# Reading a Binding Surface: An Antibody Fv on a Bacterial Superoxide Dismutase

What does this surface offer a binder? The antibody covers a patch built mostly of helices, with loops and a strand edge alongside. Small nonpolar residues sit there among charges of both signs, so greasy contacts and charge pairing are both possible.

The target is superoxide dismutase from a Rhodospirillaceae bacterium, perhaps only one domain of it. Nothing here was measured at the bench: the structures and the effects of every edit are computed predictions.

Target sequence: MKILAISKRPPGATADRLAALAVDEAARVWALQCEGTIREIYFCAERPAAVVILECADGDEARDILATLPMVEAGVLDFDILPLQPFDHYERLFRDEFKR

Starting design, VH and VL: VH: DVQLQESGPSLVKPSQTLSLTCSVTGDSVTYIALSWIRKFPGNRLEYMGFVGFSGHTYYNPSLKSRISITRDTSKNQYYLDLNSVTTEDTATYYCANQAGDYWGQGTLVTVSA VL: DIVLTQSPATLSVTPGNSVSLSCRASQSIFQFLHWYQQKSHESPRLLIKYADKRLSGIPSRFSGSGSGTDFTLSINSVETEDFGMYFCQQGYKLPKTFGGGTKLEIK

Structure prediction before any mutation:
Amino acid sequence: MKILAISKRPPGATADRLAALAVDEAARVWALQCEGTIREIYFCAERPAAVVILECADGDEARDILATLPMVEAGVLDFDILPLQPFDHYERLFRDEFKR
Amino acid sequence: DVQLQESGPSLVKPSQTLSLTCSVTGDSVTYIALSWIRKFPGNRLEYMGFVGFSGHTYYNPSLKSRISITRDTSKNQYYLDLNSVTTEDTATYYCANQAGDYWGQGTLVTVSA
Amino acid sequence: DIVLTQSPATLSVTPGNSVSLSCRASQSIFQFLHWYQQKSHESPRLLIKYADKRLSGIPSRFSGSGSGTDFTLSINSVETEDFGMYFCQQGYKLPKTFGGGTKLEIK
């Protein structure tokens, strides 16, 4: 299932602490992309947040996976987790009027 | 500087619950992401689980039916409960931050009739 | 679970000589391997993170290398305070797992 994760900074997360972990964080994100666990990742253009699309079983697994990030382990990053459902309203365009 | 210290009973009877406390102290004492690790006789280390900064918990699947990790943020204390112990649970128990750079001194817990 | 196999189990060395300790993972863990030292009656001490990144305060005679499945901890010119147990640990997938350890002892 697809999971949306939106990052947030816990209290006490300074720019210096984030910068010190940035390379290790990027390496971990890369590894998760290579195995297909992170499908997409972006920074928000207008606020200091990352948006991550994960492929995993549920929100609890997404939290377990994100807990392996260096910045989450250090307590300078956290995530809001939003499991997603498919947009199924396109089905309405293909209704079979003859089999009503 | 952050310091961790385990406390609890050194002897537990089979079938009882093993309960340990990790006390966290230091200059700037705040919540941490805290892990429990145990070392068996014969130098085998096992990662038991953690409670993250946000309160999210993870338990090793090998222990998931028996383990609970909790915290009291007002006391800056972290707790390990391991239910239904056997002699195979005899080990030195450590608490550590999840990043692994601060460890307690460890406490030996013997499970014996 | 990801299995880490350390070799040799015991390594006898005369102080001043150099040694290499091996850790092999059952699947690729990229660079997410860490090295710990544990001396008698002490807690584990983190030496190296992410295969090759030595922590502050760790002597420069310690170095790490490797990626994927094969990793090495090297100790250049072993000193008497270096004797003890060495463990590798992977942080790539939960549960985190440890190797069986290598005992470094005086020859």

Residues are numbered sequentially along each chain. In the starting model, VH F50 and F53 lie against target A67 and against P10 and G75, while VH Q98 hydrogen-bonds to the backbone of A67. VL F30 and F32 cover the helix around A27 and A31, VL Y92 reaches R28 and E35, VL K53 pairs with D24, and VL K96 pairs with E73.

## Trial 1: VL Y92->A with VL K93->R

Problem: VL Y92 rests on target R28, hydrogen-bonds to it through its backbone, and hydrogen-bonds to E35. VL K93 only grazes E35. With both edits made, which way does binding to the target move?

Solution: Downward; binding is predicted to deteriorate, and the starting design stays the best design so far. A92 keeps the backbone hydrogen bond to R28, and R93 forms a salt bridge with E35. The likely cost is the lost tyrosine side chain, which the new charge pair doesn't seem to repay.

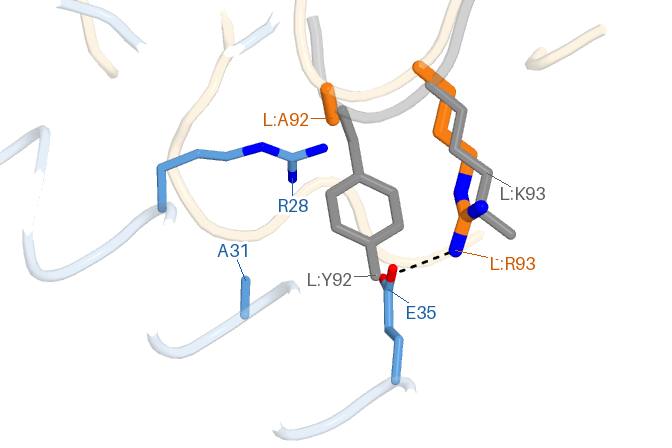
Close-up of VL Y92->A and K93->R, with the old side chains gray, the new ones orange, and target residues R28, A31 and E35 blue. These views use one predicted model apiece and draw its polar contacts as dashes; only those that persist from model to model count as bonds in the text.

## Trial 2: VH F50->Y with VH S54->R

Problem: VH F50 lies against target A67, and VH S54 has slight contact with D78. Does this pair of edits leave binding unchanged?

Solution: No, binding is predicted to go down, and neither edit is kept. Y50 still covers A67, and R54 gains salt bridges with D78 and D80, though it sits near the like charge of K8. Elsewhere, VH H56 and Q98 lose hydrogen bonds to the target. The contacts don't settle which edit is at fault.

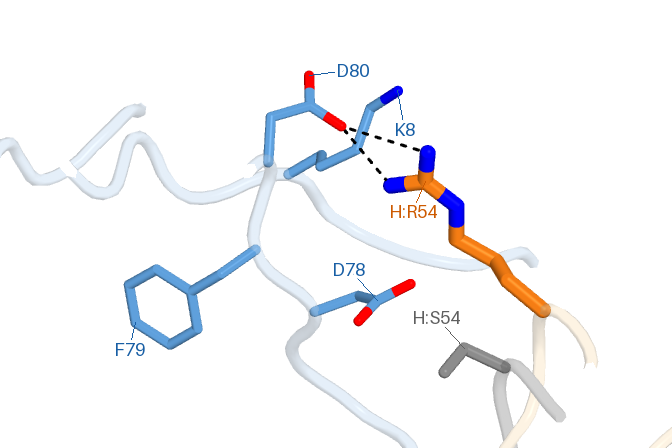
Close-up of VH S54->R, with target residues K8, D78, F79 and D80.

## Trial 3: VH Q98->K with VL Q31->T

Problem: VH Q98 hydrogen-bonds to the backbone of target A67 and lies against E73, while VL Q31 touches A27 only lightly. Does the pair improve binding, or is it a liability?

Solution: It's a liability, and a large one by prediction; the best design so far is unchanged. The model can't place this variant reliably on the target, so there are no new contacts to read. A lysine near E73 might look promising on charge alone, and nothing here explains why the pair fails.

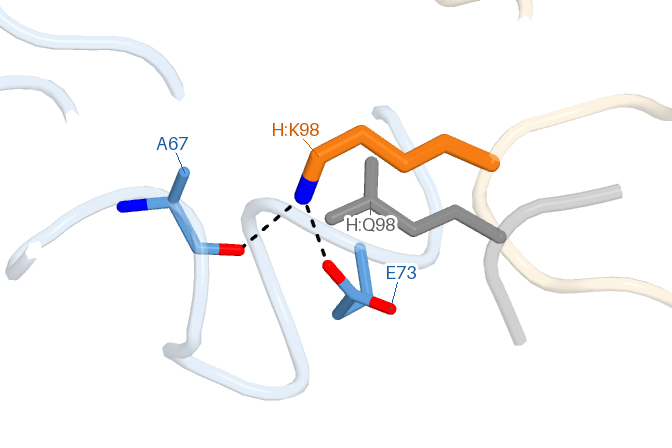
Close-up of VH Q98->K, with target residues A67 and E73.

## Trial 4: VL Y50->W

Problem: VL Y50 lies against target D24. Could a tryptophan here boost the binder's avidity for the target?

Solution: No, it is predicted to weaken binding, so tyrosine stays. W50 keeps its contact with D24 and even adds one with P70. More contact isn't always better contact: the bulkier ring may simply fit less well here.

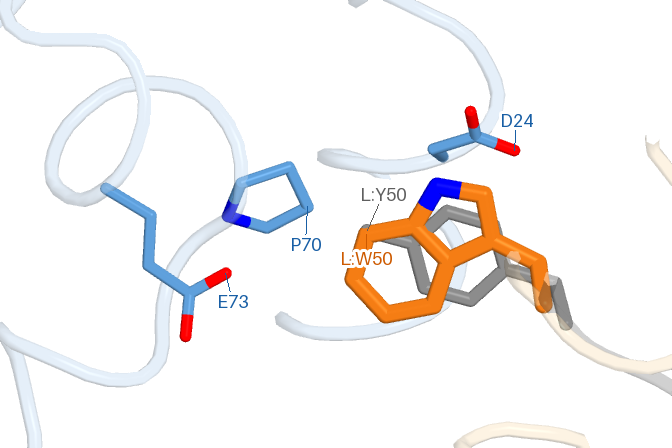
Close-up of VL Y50->W, with target residues D24, P70 and E73.

## Trial 5: VL F30->M

Problem: VL F30 rests on target A31 and C34. Suppose methionine were present instead. Would this binder become a poorer binder of the target?

Solution: No, a better one, by prediction, and M30 is carried forward. It now touches A27 and A31. Elsewhere, VL Q31 gains a hydrogen bond to D24 and VL K49 a salt bridge with E73, while VH Q98 loses its bond to the A67 backbone. A likely reason is that methionine's slim, flexible, nonpolar chain suits a surface of small alanines.

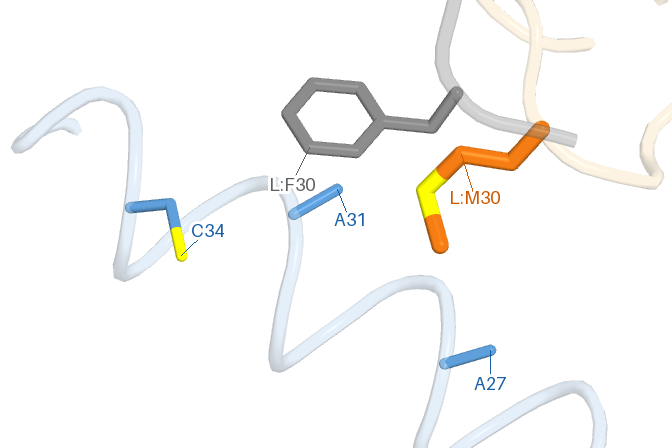
Close-up of VL F30->M, with target residues A27, A31 and C34.

## Trial 6: VH Y58->G with VL G91->M

Problem: VH Y58 lies against target D64, and VL G91 only brushes T68. Would these two edits make the binder better?

Solution: Probably not; it is predicted to be much worse, and both are dropped. No dependable placement on the target comes out of the model. One edit removes a whole aromatic side chain and the other adds bulk where there was none; either could plausibly hurt, and the trial can't separate them.

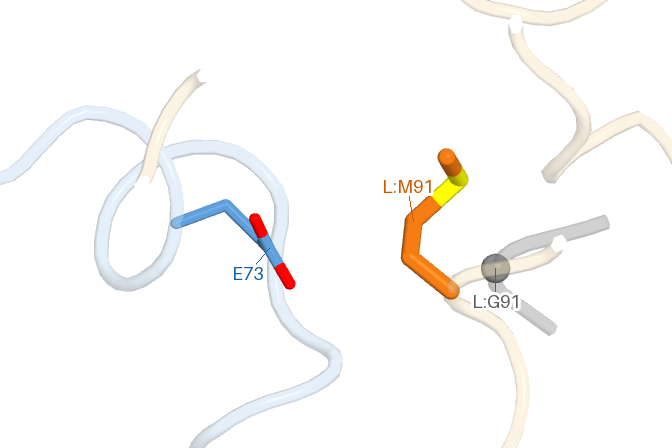
Close-up of VL G91->M, with target residue E73.

## Trial 7: VL Y92->L

Problem: In the best design so far, VL Y92 rests on target R28 and A31, hydrogen-bonds to R28 through its backbone, and hydrogen-bonds to E35. Which way does leucine move binding?

Solution: Downward, by prediction, so tyrosine remains. L92 keeps the backbone bond and some contact with R28 but loses E35. Leucine's side chain can't hydrogen-bond, which probably matters beside charged residues.

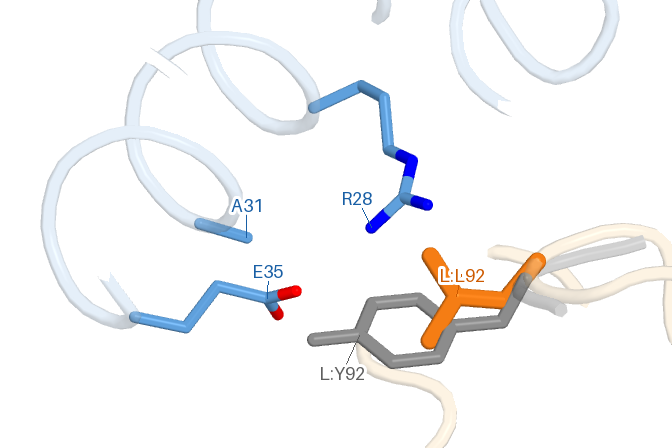
Close-up of VL Y92->L, with target residues R28, A31 and E35.

## Trial 8: VL F32->E

Problem: VL F32 lies across target A27, R28 and P70. Glutamate would bring a negative charge close to R28. Does the edit leave binding unchanged?

Solution: No, binding is predicted to go down, and sharply; F32 stays. The salt bridge with R28 does form, and E32 also touches A31. But the aromatic ring is gone, along with the contacts to A27 and P70. The likely lesson is that one charge pair doesn't replace that broad nonpolar cover.

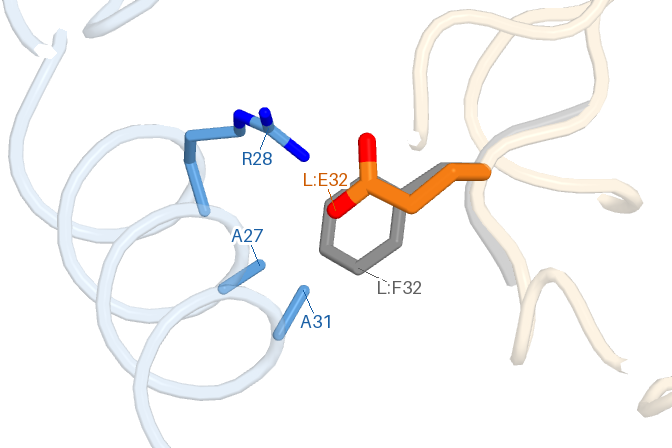
Close-up of VL F32->E, with the old binder laid onto the new pose and target residues A27, R28 and A31.

## Trial 9: VH F53->I with VL F32->Y

Problem: VH F53 now only grazes target D78, while VL F32 covers A27, R28 and P70. Does this pair improve binding, or is it a liability?

Solution: It improves binding, by prediction, and both edits are carried forward. I53 settles against P10, G75 and D78. Y32 lies against D24 and R28 and hydrogen-bonds to their backbones. Tyrosine keeps the ring and adds a polar group, a plausible gain, but the two edits came together and the credit can't be divided.

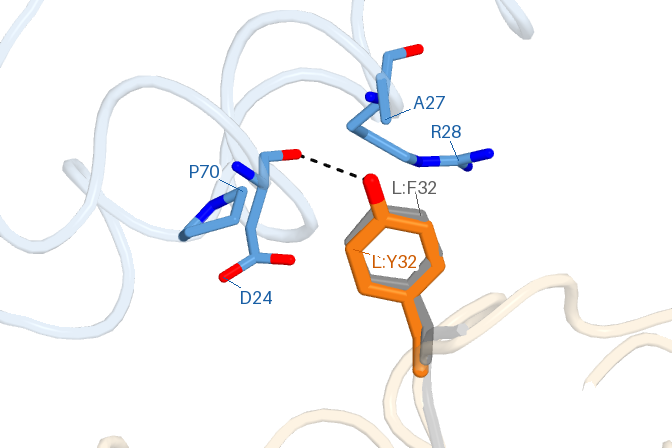
Close-up of VL F32->Y, with target residues D24, A27, R28 and P70.

## Trial 10: VH S54->K with VL Y32->T

Problem: VH S54 touches target R63 and D78 lightly, and VL Y32 holds D24 and R28 as just described. Could this pair boost the binder's avidity?

Solution: No, it is predicted to weaken binding, and by a lot; neither edit is kept. The model finds no pose it can stand behind. Threonine is far smaller than tyrosine and has no ring, which may be part of the trouble, though the lysine can't be cleared.

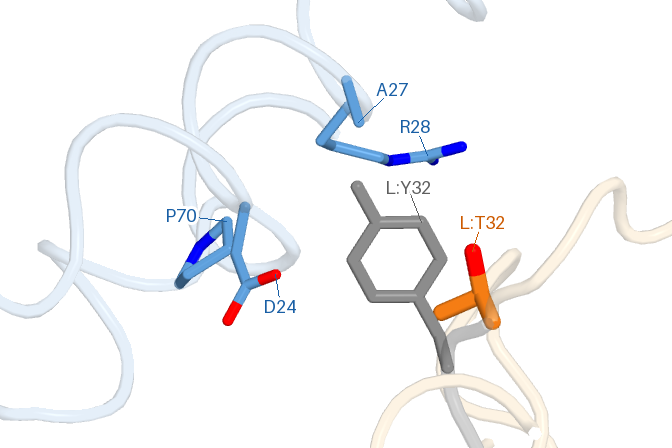
Close-up of VL Y32->T, with target residues D24, A27, R28 and P70.

## Trial 11: VH Q98->D with VL M30->S

Problem: VH Q98 lies against target E73, and VL M30 against A27 and A31. Suppose both edits were present. Would this become a poorer binder?

Solution: Yes, a poorer one, by prediction, so Q98 and M30 stay. D98 places a negative charge beside the negative E73, and S30 holds no lasting contact with the target. Repulsion and lost nonpolar cover are both likely contributors, in unknown shares.

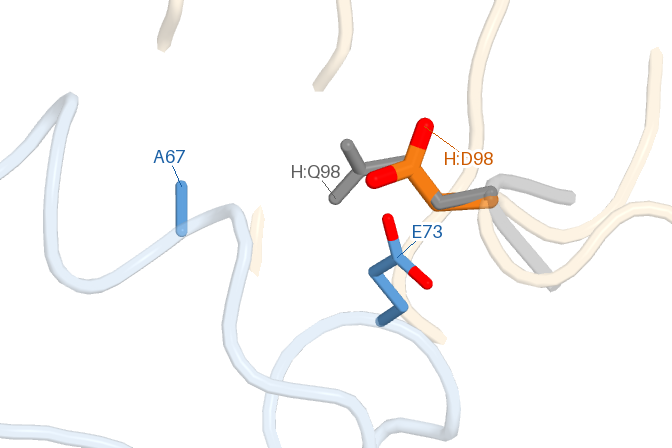
Close-up of VH Q98->D, with target residues A67 and E73.

## Trial 12: VH A33->V with VL Y92->H

Problem: VH A33 just reaches target E73. VL Y92 now rests on R28 and hydrogen-bonds to it through its backbone. Would these edits make the binder better?

Solution: Probably, yes; the prediction is a plain improvement, and both are carried forward. The binder shifts on the target. V33 makes only light contact with V72, E73 and G75, while H92 keeps the backbone bond and adds a side-chain hydrogen bond to R28. VH Y31 now meets P11, and VH S54 bonds to D78. The polar histidine may help, but the shared trial and the shift leave the cause open.

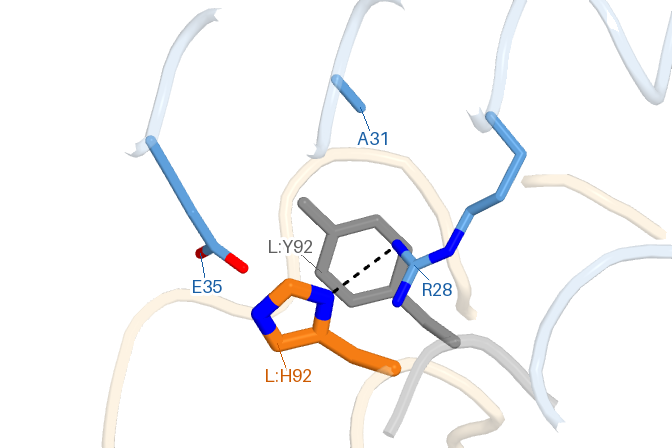
Close-up of VL Y92->H, with target residues R28, A31 and E35.

## Trial 13: VH Y31->R with VH H56->Y

Problem: VH Y31 lies against target P11 and G12 and hydrogen-bonds to R17 through its backbone; VH H56 rests on R63. Which way does the pair move binding?

Solution: No directional change is predicted, and the best design so far stands. R31 gives up P11 but keeps G12 and the backbone bond, and Y56 still covers R63. With most contacts preserved, a level result is unsurprising.

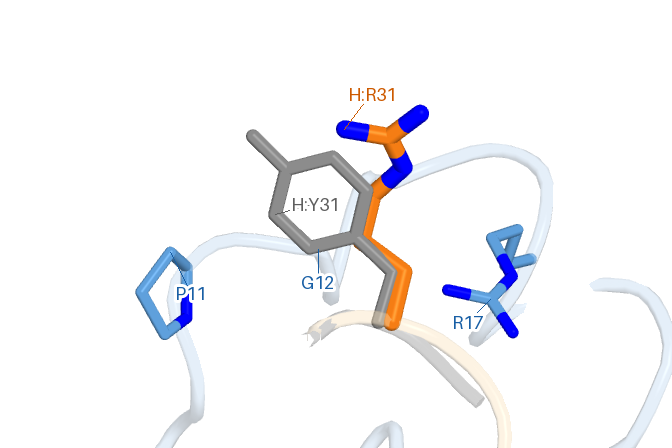
Close-up of VH Y31->R, with target residues P11, G12 and R17.

## Trial 14: VL G91->T with VL H92->K

Problem: VL G91 grazes target R28 and T68, and VL H92 bonds to R28 through both backbone and side chain. Do these edits leave binding unchanged?

Solution: No, binding is predicted to go down, and both are dropped. K92 keeps the backbone bond and forms a salt bridge with E35, but its side chain no longer bonds to R28. A positive lysine near a positive arginine may be unwelcome; T91's share is unknown.

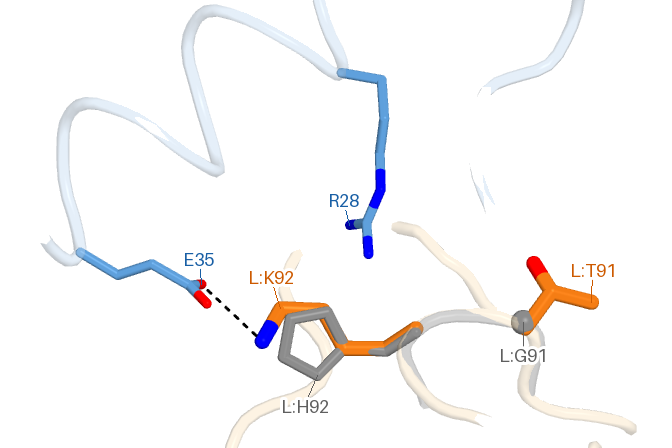
Close-up of VL H92->K and G91->T, with target residues R28 and E35.

## Trial 15: VH Y31->R

Problem: Here the arginine at VH 31 stands alone, replacing the tyrosine that touches target P11 and G12 and bonds to R17 through its backbone. Does it improve binding, or is it a liability?

Solution: Neither; it's predicted to be neutral, and Y31 stays. Contact with P11 goes, while G12 and the backbone bond remain. That bond doesn't depend on the side chain, which may be why the swap costs so little.

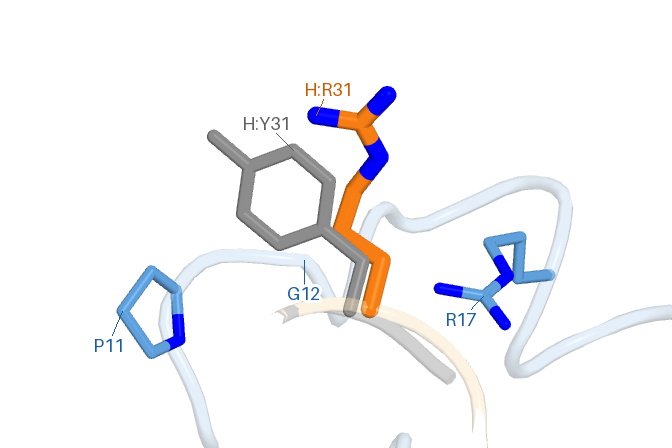
Close-up of VH Y31->R made alone, with target residues P11, G12 and R17.

## Trial 16: VH H56->P with VL Y32->R

Problem: VH H56 rests on target R63, and VL Y32 on R28 and A31. Could this pair boost the binder's avidity?

Solution: No, it is predicted to weaken binding, and neither edit is kept. P56 hardly meets R63. R32 gains a salt bridge with E73 and a hydrogen bond to the backbone of T68, yet sits close to the like charge of R28. That repulsion and the lost ring are plausible costs, though proline may share the blame.

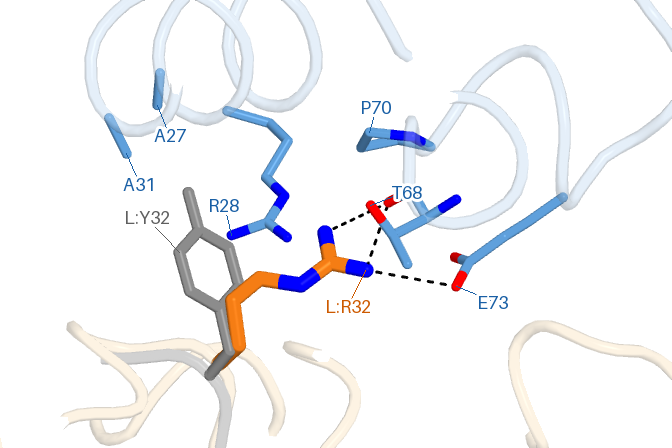
Close-up of VL Y32->R, with target residues A27, R28, A31, T68, P70 and E73.

## Trial 17: VH S54->R with VH H56->Y

Problem: VH S54 hydrogen-bonds to target D78, and VH H56 rests on R63. Suppose both edits were present. Would this become a poorer binder?

Solution: No, about as good as before, by prediction, so the best design so far is kept. R54 forms salt bridges with D78 and D80 and bonds to the backbone of F79, while Y56 still covers R63. The nearby positive K8 may offset some of the arginine's gain.

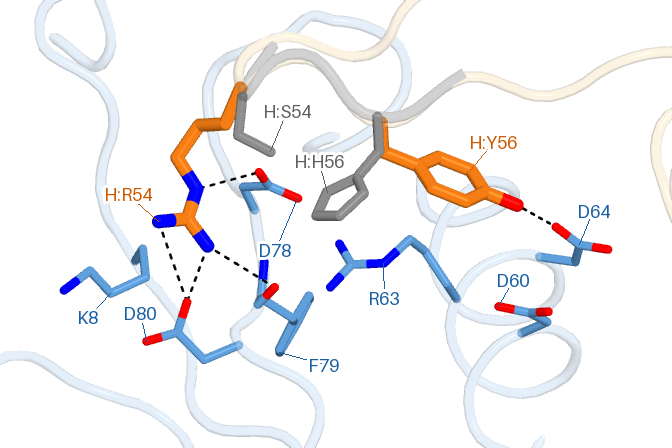
Close-up of VH S54->R and H56->Y, with target residues K8, D60, R63, D64, D78, F79 and D80.

## What This Target Wants from a Binder

The overall best is the design from trial 12, predicted to bind far better than the start. It carries VH A33->V and F53->I, and VL F30->M, F32->Y and Y92->H.

Final design, VH and VL: VH: DVQLQESGPSLVKPSQTLSLTCSVTGDSVTYIVLSWIRKFPGNRLEYMGFVGISGHTYYNPSLKSRISITRDTSKNQYYLDLNSVTTEDTATYYCANQAGDYWGQGTLVTVSA VL: DIVLTQSPATLSVTPGNSVSLSCRASQSIMQYLHWYQQKSHESPRLLIKYADKRLSGIPSRFSGSGSGTDFTLSINSVETEDFGMYFCQQGHKLPKTFGGGTKLEIK

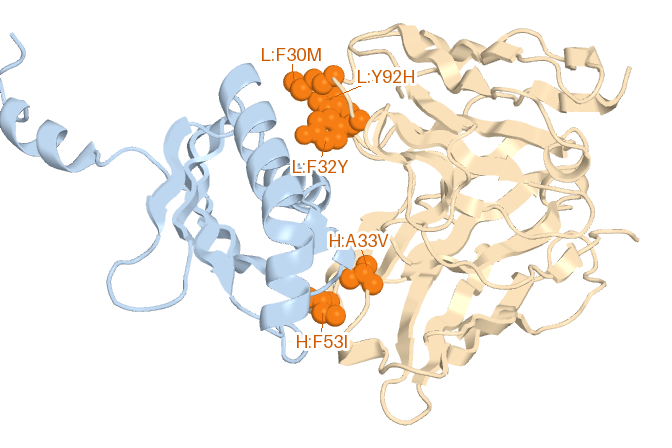
The whole final complex, with the target pale blue, the binder pale orange, and the side chains that differ from the start as orange spheres.

So what do the predictions favor? Above all, an aromatic residue at VL 32, over target R28 and A31. Glutamate alone fares far worse there despite its salt bridge, and threonine and arginine appear only in losing pairs. At VL 30, a slim nonpolar methionine beats phenylalanine in a clean comparison. At VL 50, facing D24, tyrosine is favored over tryptophan.

VL 92 seems to want a side chain that can hydrogen-bond near R28 without adding positive charge. Leucine alone is worse; alanine and lysine lose in pairs; histidine wins, but together with VH A33->V.

On VH, isoleucine at 53 suits the nonpolar ground of P10 and G75, though it too arrived in a winning pair. Neutral glutamine at 98, beside E73, outlasts both lysine and aspartate, each tested with a partner. Keeping tyrosine at 58, against D64, looks prudent. VH 31 is tolerant, and tyrosine at 56 appears to be as well.

What should be avoided? Giving up well-placed nonpolar or aromatic cover for a single salt bridge, and setting like charges side by side. On this surface, a new charge pair in the model is no promise of better predicted binding.